Q: The target is the selenoprotein F/M domain-containing protein from Babesia: MRSNAAKRIDRMLTFRPMPLNQLKKIEVTYARNNECVSDFVRDLVPLMAYGNKHIVFRTKTVEAEEEEYCALSLNSGSNTTLNLKLYRYPLQILQRILDIAGTEAEDTRNS

The starting nanobody, numbered sequentially along its chain, is: QVQLQESGGGLVQPGGSLRLSCAASGTPISLLAMGWYRQAPGKERELVASINLLDVTEYAESVEGRFTISRDNVKNTLYLQMNSLKPEDTAMYYCRDRLYNSWGQGTQVTVSS

The predicted pose of the binder on its target:
């Protein structure tokens, strides 16, 4: 059986446009030799941008010794930064973005 | 997880044709960003052709006009139609899905005079 996270990814990949209404800006800074992030930028960013004209996308390549990060700015004013050296394949990055800015938000408050 | 298995390689004369197949399981192929890669002896693995989730295709300059990537969503199979084959096309050909970074085991294509 596929996990609930994998089923959510499949569902989100079928939407046109992908429901990213809470996302204002995404900045991706990565090394060209980081194949995971390069594939994310090549294959998933265009899908995220399709029909989502409200989102500002910025991409920048850097040398491998520099920090690689994805900065997410939400309409709420919240900002989150992902360490792009931690991911093994592009869908992990998309999964993380959806956890932060997707319509299926998780309540992470400790109570 | 995605599992990929290539087939259709073999020995062919220059000018000939082959069709490679890549059977995918675990995820519908329409939800993947797939491509064919090749590696000749002593060379780096290189992209040959790709097709993304929006059906946008890209080809290496060396194969454009001769090779065609396509997929069959019913059979969940990716294809590479290779026409006008040249000795320079000799390589191990791999199917890959970039979204899960899954690779097949490869199929050998040998073009010899």
């Amino acid at each position: 059986m596929r996990s609930n996270a994998a089923k959510r990814i499949d569902r989100m990949l079928t939407f046109r446009p992908m429901p990213l209404n809470q996302l204002k800006k995404i900045e991706v800074t990565y090394a060209r030799n980081n194949e995971c992030v390069s594939d994310f930028v090549r294959d998933l960013v265009p899908l995220m941008a399709y029909g989502n004209k409200h989102i500002v996308f910025r991409t920048k390549t850097v040398e491998a010794e520099e920090e690689e990060y994805c900065a997410l700015s939400l309409n709420s004013g919240s900002n989150t930064t992902l360490n792009l050296k931690l991911y093994r394949y592009p869908l992990q990055i998309l999964q993380r973005i959806l956890d932060i800015a997707g319509t299926e938000a998780e309540d992470t408050r400790n109570s | 997880q995605v599992q990929l298995q290539e087939s259709g390689g073999g020995l062919v004369q220059p000018g000939g044709s082959l069709r490679l197949s890549c059977a995918a399981s675990g995820t519908p192929i329409s939800l993947l960003a797939m491509g064919w890669y090749r590696q000749a002896p002593g060379k780096e693995r290189e992209l040959v052709a790709s097709i993304n989730l929006l059906d946008v295709t890209e080809y290496a300059e060396s194969v454009e006009g001769r090779f065609t990537i396509s997929r069959d969503n019913v059979k969940n199979t990716l294809y590479l139609q290779m026409n006008s084959l040249k000795p320079e096309d000799t390589a191990m050909y791999y199917c890959r899905d970039r979204l899960y970074n899954s690779w097949g085991q490869g199929t050998q294509v040998t073009v010899s005079s």

A: Every structure and every effect on binding here is computed rather than measured.

Q: Assuming the A33S/R98G variant were built, would it beat the starting design at binding the target?

A: Probably not; it is predicted to fall far short. In the starting binder, Ala33 rests against target Asp43, while Arg98 in CDR3 forms a salt bridge to it. The variant cannot be placed reliably on the target. Losing the bridge may matter, but the two substitutions cannot be judged separately.

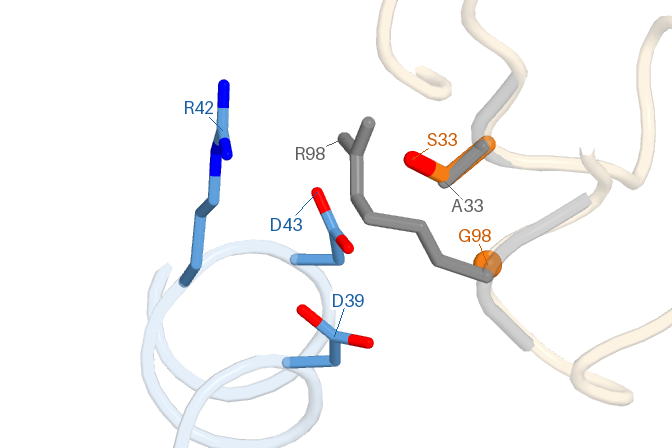
A33S/R98G is overlaid on the starting pose near target Asp39, Arg42 and Asp43, with old side chains gray, new ones orange and target residues blue. These views use one predicted model apiece and draw its polar contacts as dashes; the description keeps to bonds found in a majority of the models.

Q: Is L31A/A33G likely to be harmful to binding?

A: Yes, it is predicted to be very harmful, with no dependable pose. Leu31 in the binder's CDR1 lies against target Asp10 and Leu13, and Ala33 against target Asp43. Trimming both plausibly removes useful packing surface.

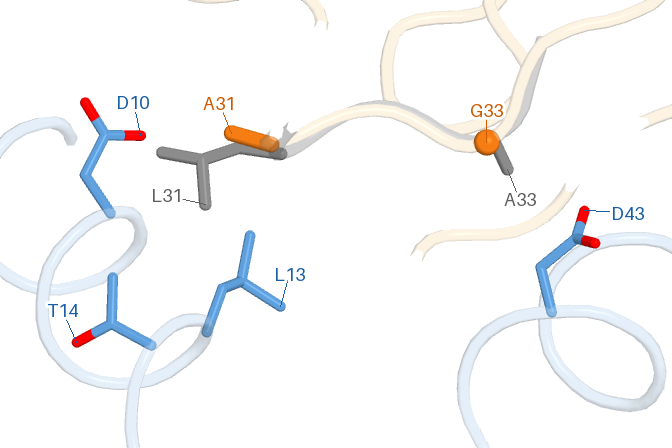
L31A/A33G is overlaid on the starting pose near target Asp10, Leu13 and Asp43.

Q: With L53F, is binding tightened or loosened?

A: Greatly loosened, by the look of the prediction. Leu53 in the binder's CDR2 only grazes target Leu13, Arg16 and Leu47, yet phenylalanine leaves the pose uncertain. The larger, rigid ring may not fit, though such light contacts hardly explain the loss.

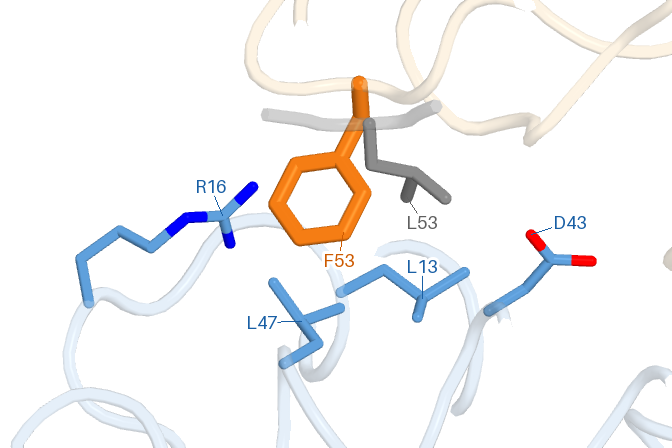
L53F is overlaid on the starting pose near target Leu13, Arg16 and Leu47.

Q: Does Y100S/N101S retain less affinity than the starting design?

A: No, it is predicted to hold more, and becomes the parent for what follows. Binder Tyr100 leans on target Tyr89 and Leu91, which Ser100 only brushes, while Ser101 sits more snugly against Tyr89 than Asn101 does.

The pose also shifts. Binder Leu31 leaves target Asp10 for Met12 and Phe15, and binder Ser30 gains a backbone hydrogen bond to target Arg8. Binder Gly26 and Ala33 lose their respective contacts with target Arg2 and Asp43. The smaller side chains may let the nanobody settle better overall.

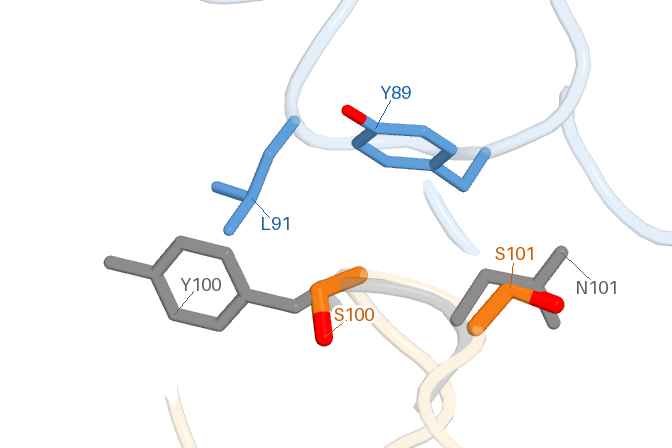
Y100S/N101S appears beside target Tyr89 and Leu91, with the old binder overlaid on the new pose.

Q: Is R98K/S101G a gain-of-affinity pair?

A: Yes, predicted affinity improves, and both substitutions carry forward. In the shifted pose, binder Arg98 forms salt bridges with target Glu35 and Asp39 but lies near the positive target Arg42. Lysine keeps the bridges without that close approach, which may ease repulsion. Binder Gly101 scarcely meets target Tyr89. Elsewhere, binder Ser30 gains a hydrogen bond to target Arg11, and binder Leu53 a backbone one to target Asp43. Either substitution could be responsible.

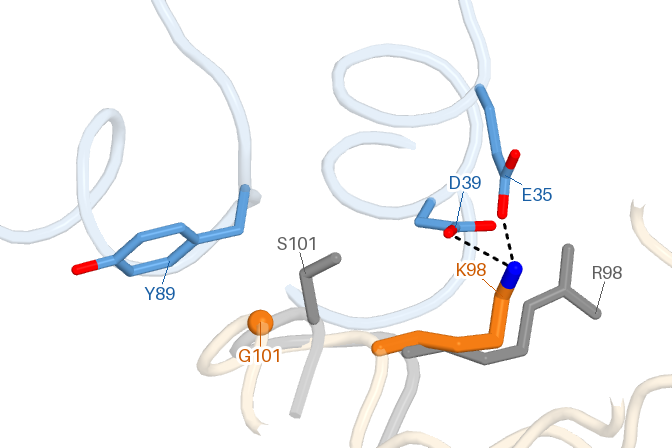
R98K/S101G appears beside target Glu35, Asp39 and Tyr89.

Q: If S100I/G101R were built, would it beat the parent?

A: Probably not; its computed binding is far weaker. Both new side chains add packing against target Tyr89, and Ile100 also against target Leu91, but Arg101 brings a positive charge near target Arg88. Repulsion, extra bulk or both may outweigh the added contact.

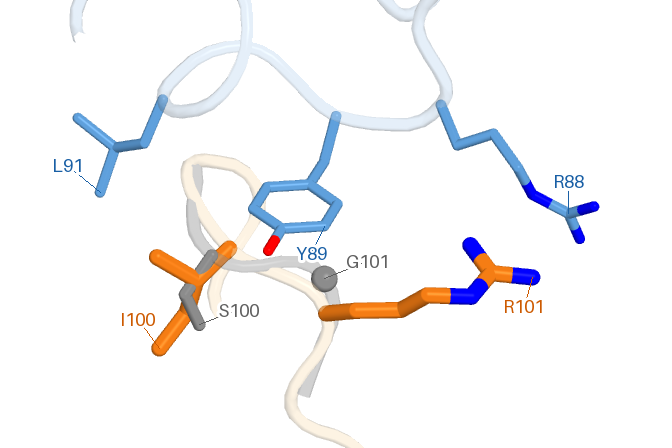
S100I/G101R appears beside target Arg88, Tyr89 and Leu91.

Q: Is N52G likely to harm binding?

A: Yes, it is predicted to be harmful. Binder residue 52 only skims target Arg42 and Asp43 either way. The losses are in CDR1, where binder Thr27 and Leu31 part from target Phe15, and Ser30 loses its bond to target Arg11. Glycine's flexibility may unsettle the neighbouring loops.

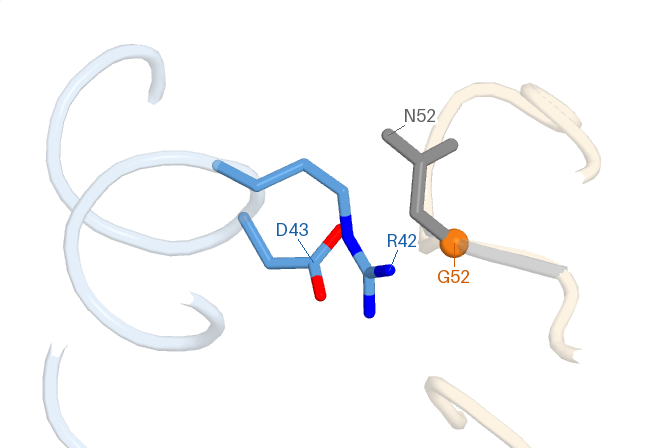
N52G appears beside target Arg42 and Asp43, with the old binder overlaid on the new pose.

Q: Does R96Y/K98N tighten binding or loosen it?

A: It loosens modelled binding sharply, leaving no convincing pose. The parent's Arg96 pairs with target Glu35, and its Lys98 with Glu35 and Asp39. Neutral replacements cannot form these salt bridges, which suggests that this acidic patch needs positive partners.

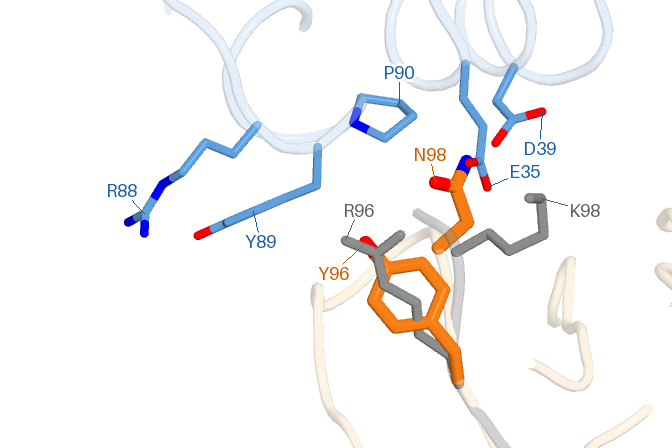
R96Y/K98N is overlaid on the parent's pose near target Glu35, Asp39 and Tyr89.

Q: Does L53E/L54V retain less affinity than the parent?

A: Yes, far less is predicted, and its placement is uncertain. Binder Leu53 nestles against target Met12, Asp43 and Leu47, whereas Leu54 hardly reaches target Arg8. Glutamate would put a negative charge beside an acid and hydrophobic side chains, a plausible mismatch, though valine may contribute.

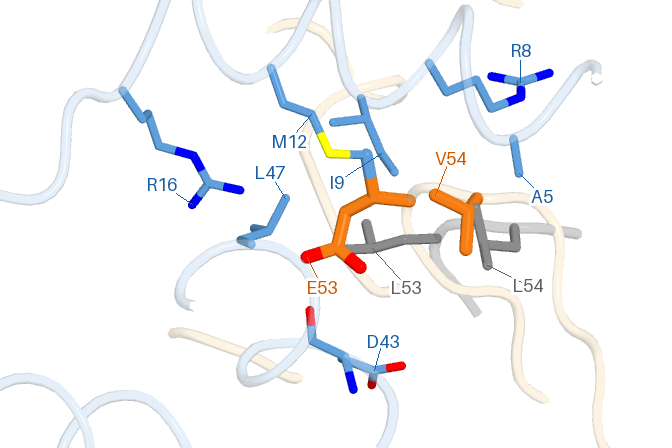
L53E/L54V appears beside target Arg8, Met12, Asp43 and Leu47.

Q: Does P28S/K98S bring a gain in affinity?

A: No, it greatly reduces predicted affinity, and no reliable pose emerges. Serine cannot replace binder Lys98's salt bridges to target Glu35 and Asp39. Binder Pro28 has no consistent target contact, but its rigidity could help shape CDR1.

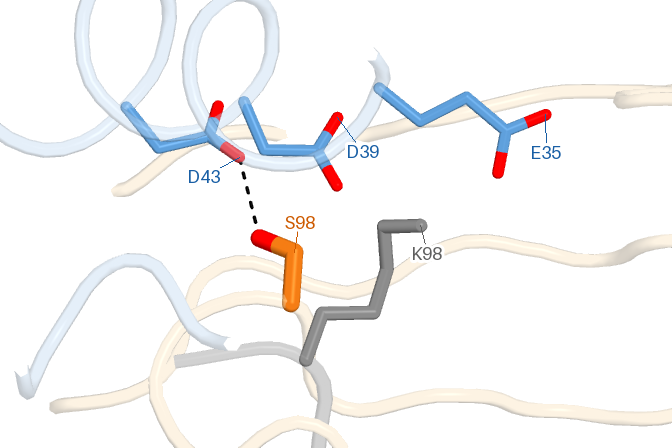
K98S appears beside target Glu35, Asp39 and Asp43.

Q: Assuming L31A/L53D were built, would it outdo the parent?

A: Probably not; it is expected to fall far short, with no settled pose. Binder Leu31 covers target Arg11, Met12 and Phe15, and binder Leu53 meets target Met12, Asp43 and Leu47. The pair likely strips away hydrophobic packing while setting one aspartate against another.

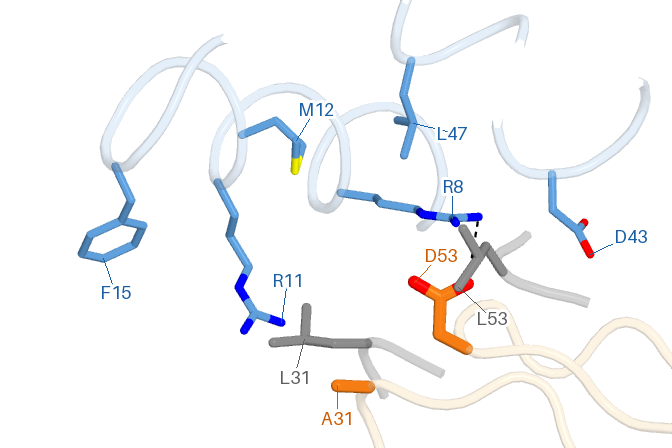
L31A/L53D appears beside target Met12, Phe15, Asp43 and Leu47.

Q: Is N52D/R96K likely to hurt binding?

A: Yes, severely in the prediction, which gives no trustworthy pose. Binder Asn52 lightly touches target Arg42 and Asp43, and binder Arg96 bridges to target Glu35. Aspartate might be repelled by Asp43, or lysine might miss arginine's reach and geometry despite sharing its charge.

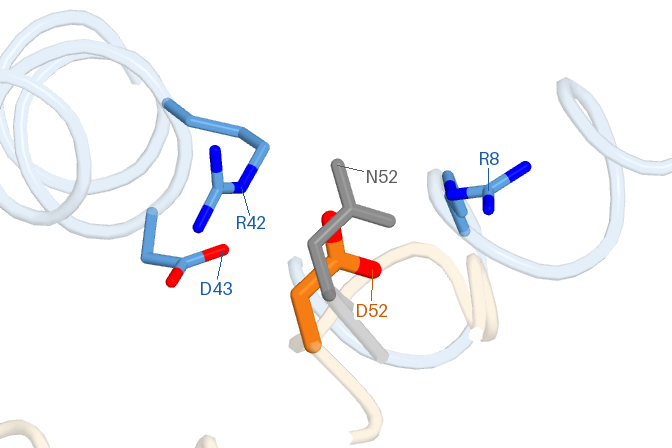
N52D appears beside target Arg8, Arg42 and Asp43.

Q: With N52S, is binding tightened or loosened?

A: Tightened, by the look of the prediction, so this becomes the parent. Where binder Asn52 merely brushes target Arg42 and Asp43, serine tucks against Arg42. Its short polar side chain may fit more closely without making the loop as flexible as glycine would.

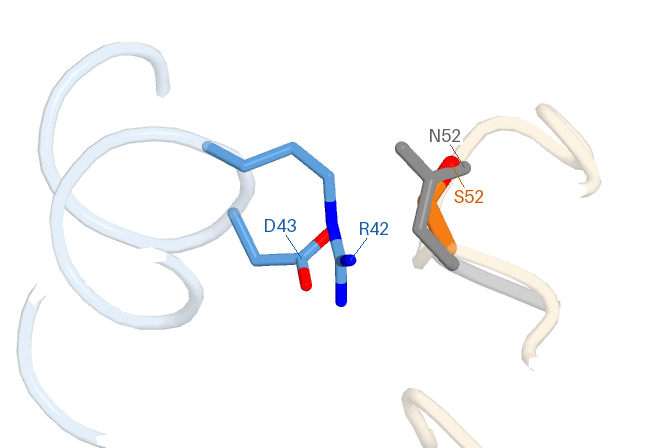
N52S appears beside target Arg42 and Asp43.

Q: Does K98R/S100Y retain less affinity than this parent?

A: Yes, restoring these starting residues lowers computed affinity steeply. Arg98 keeps the bridges to target Glu35 and Asp39 but again approaches target Arg42, while Tyr100 presses on target Leu91. Binder Thr27, Tyr37 and Ser52 lose packing with target Phe15, Glu35 and Arg42, respectively. The larger residues seem to disturb the wider fit.

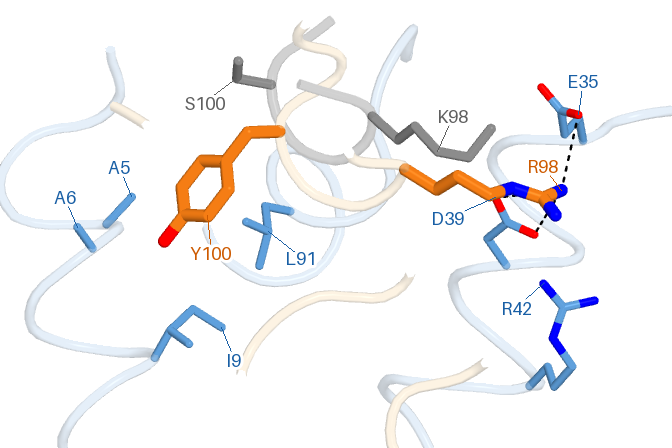
K98R/S100Y appears beside target Glu35, Asp39, Arg42 and Leu91.

Q: Is S100F a gain-of-affinity substitution?

A: No, predicted affinity drops heavily. Binder Ser100 just grazes target Tyr89 and Leu91, and with phenylalanine no clear binding arrangement is found. As the only substitution here, it is the most direct hint that position 100 tolerates bulk poorly.

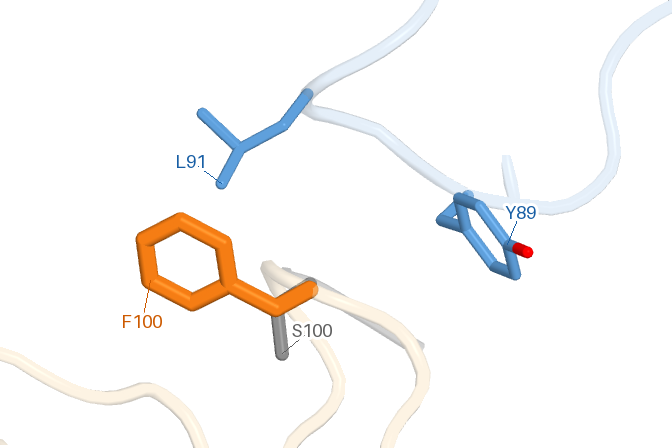
S100F appears beside target Tyr89 and Leu91.

Q: If S52N/S100L were built, would it beat the parent?

A: Probably not; modelled binding is much weaker. Asn52 trades packing against target Arg42 for a hydrogen bond to target Asp43, and Leu100 makes fuller contact with target Tyr89 and Leu91. However, binder Leu53 loses its backbone bond to Asp43, and binder Lys98 loses packing against target Asp39 and nears Arg42. The local gains apparently come at a greater cost nearby.

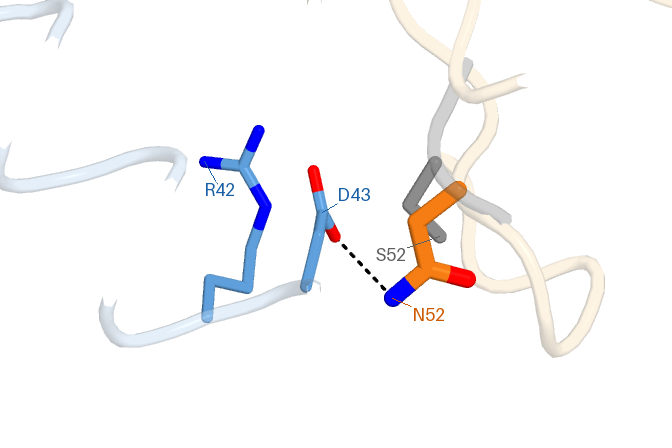
S52N appears beside target Arg42 and Asp43.

Q: Is L31I/L99F likely to be harmful to binding?

A: Yes, a large loss is predicted. Ile31 still meets target Met12 and Phe15. Phe99 keeps leucine's packing against target Leu44, Pro90 and Leu91 and its backbone hydrogen bond with Leu91, and also reaches target Asp43. Binder Lys98 loses packing against target Asp39, but the contacts do not explain so large a drop.

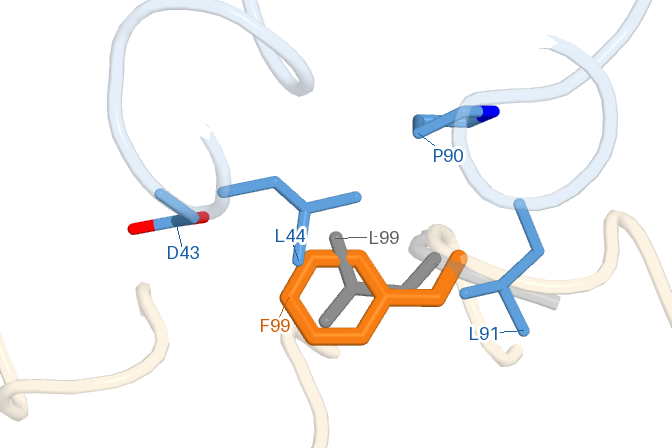
L99F appears beside target Asp43, Leu44, Pro90 and Leu91.

Q: Which design is best overall?

A: The N52S/R98K/Y100S/N101G variant, predicted to bind far better than the start and in a well-defined pose: QVQLQESGGGLVQPGGSLRLSCAASGTPISLLAMGWYRQAPGKERELVASISLLDVTEYAESVEGRFTISRDNVKNTLYLQMNSLKPEDTAMYYCRDKLSGSWGQGTQVTVSS

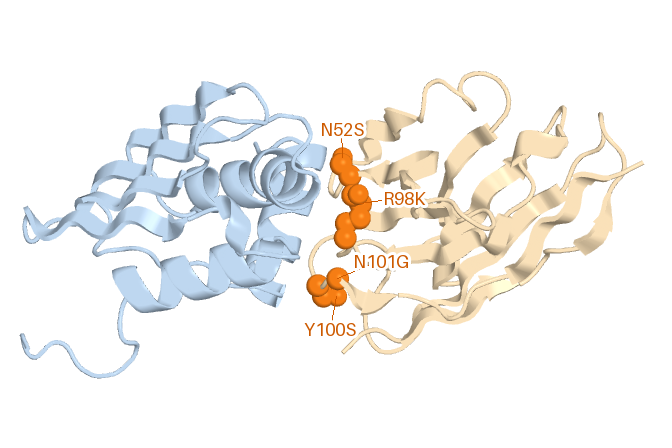
The final complex shows the target in pale blue and the binder in pale orange, with side chains that differ from the start as orange spheres.

Q: What does this target want from a binder?

A: The predictions favor positive side chains facing target Glu35 and Asp39. Binder Arg96 and Lys98 supply them, and framework Tyr37 adds a hydrogen bond to Glu35. They also favor leucines on the hydrophobic surfaces: binder Leu31 on target Met12 and Phe15, Leu53 on target Met12, and Leu99 on target Leu44, Pro90 and Leu91. Backbone hydrogen bonds tie binder Ser30 to target Arg8, Leu53 to target Arg8 and Asp43, and Leu99 to target Leu91. Around these anchors, small binder residues fare best, with serine at 52 and 100 and glycine at 101.

The predictions disfavor phenylalanine at binder position 53 or 100 and glycine at 52. Less certainly, since the evidence comes from paired substitutions, they argue against other bulky residues at 100, acids at 52 or 53, neutral residues at 96 or 98, replacing Leu31 or Leu99, and positive charge close to target Arg42 or Arg88.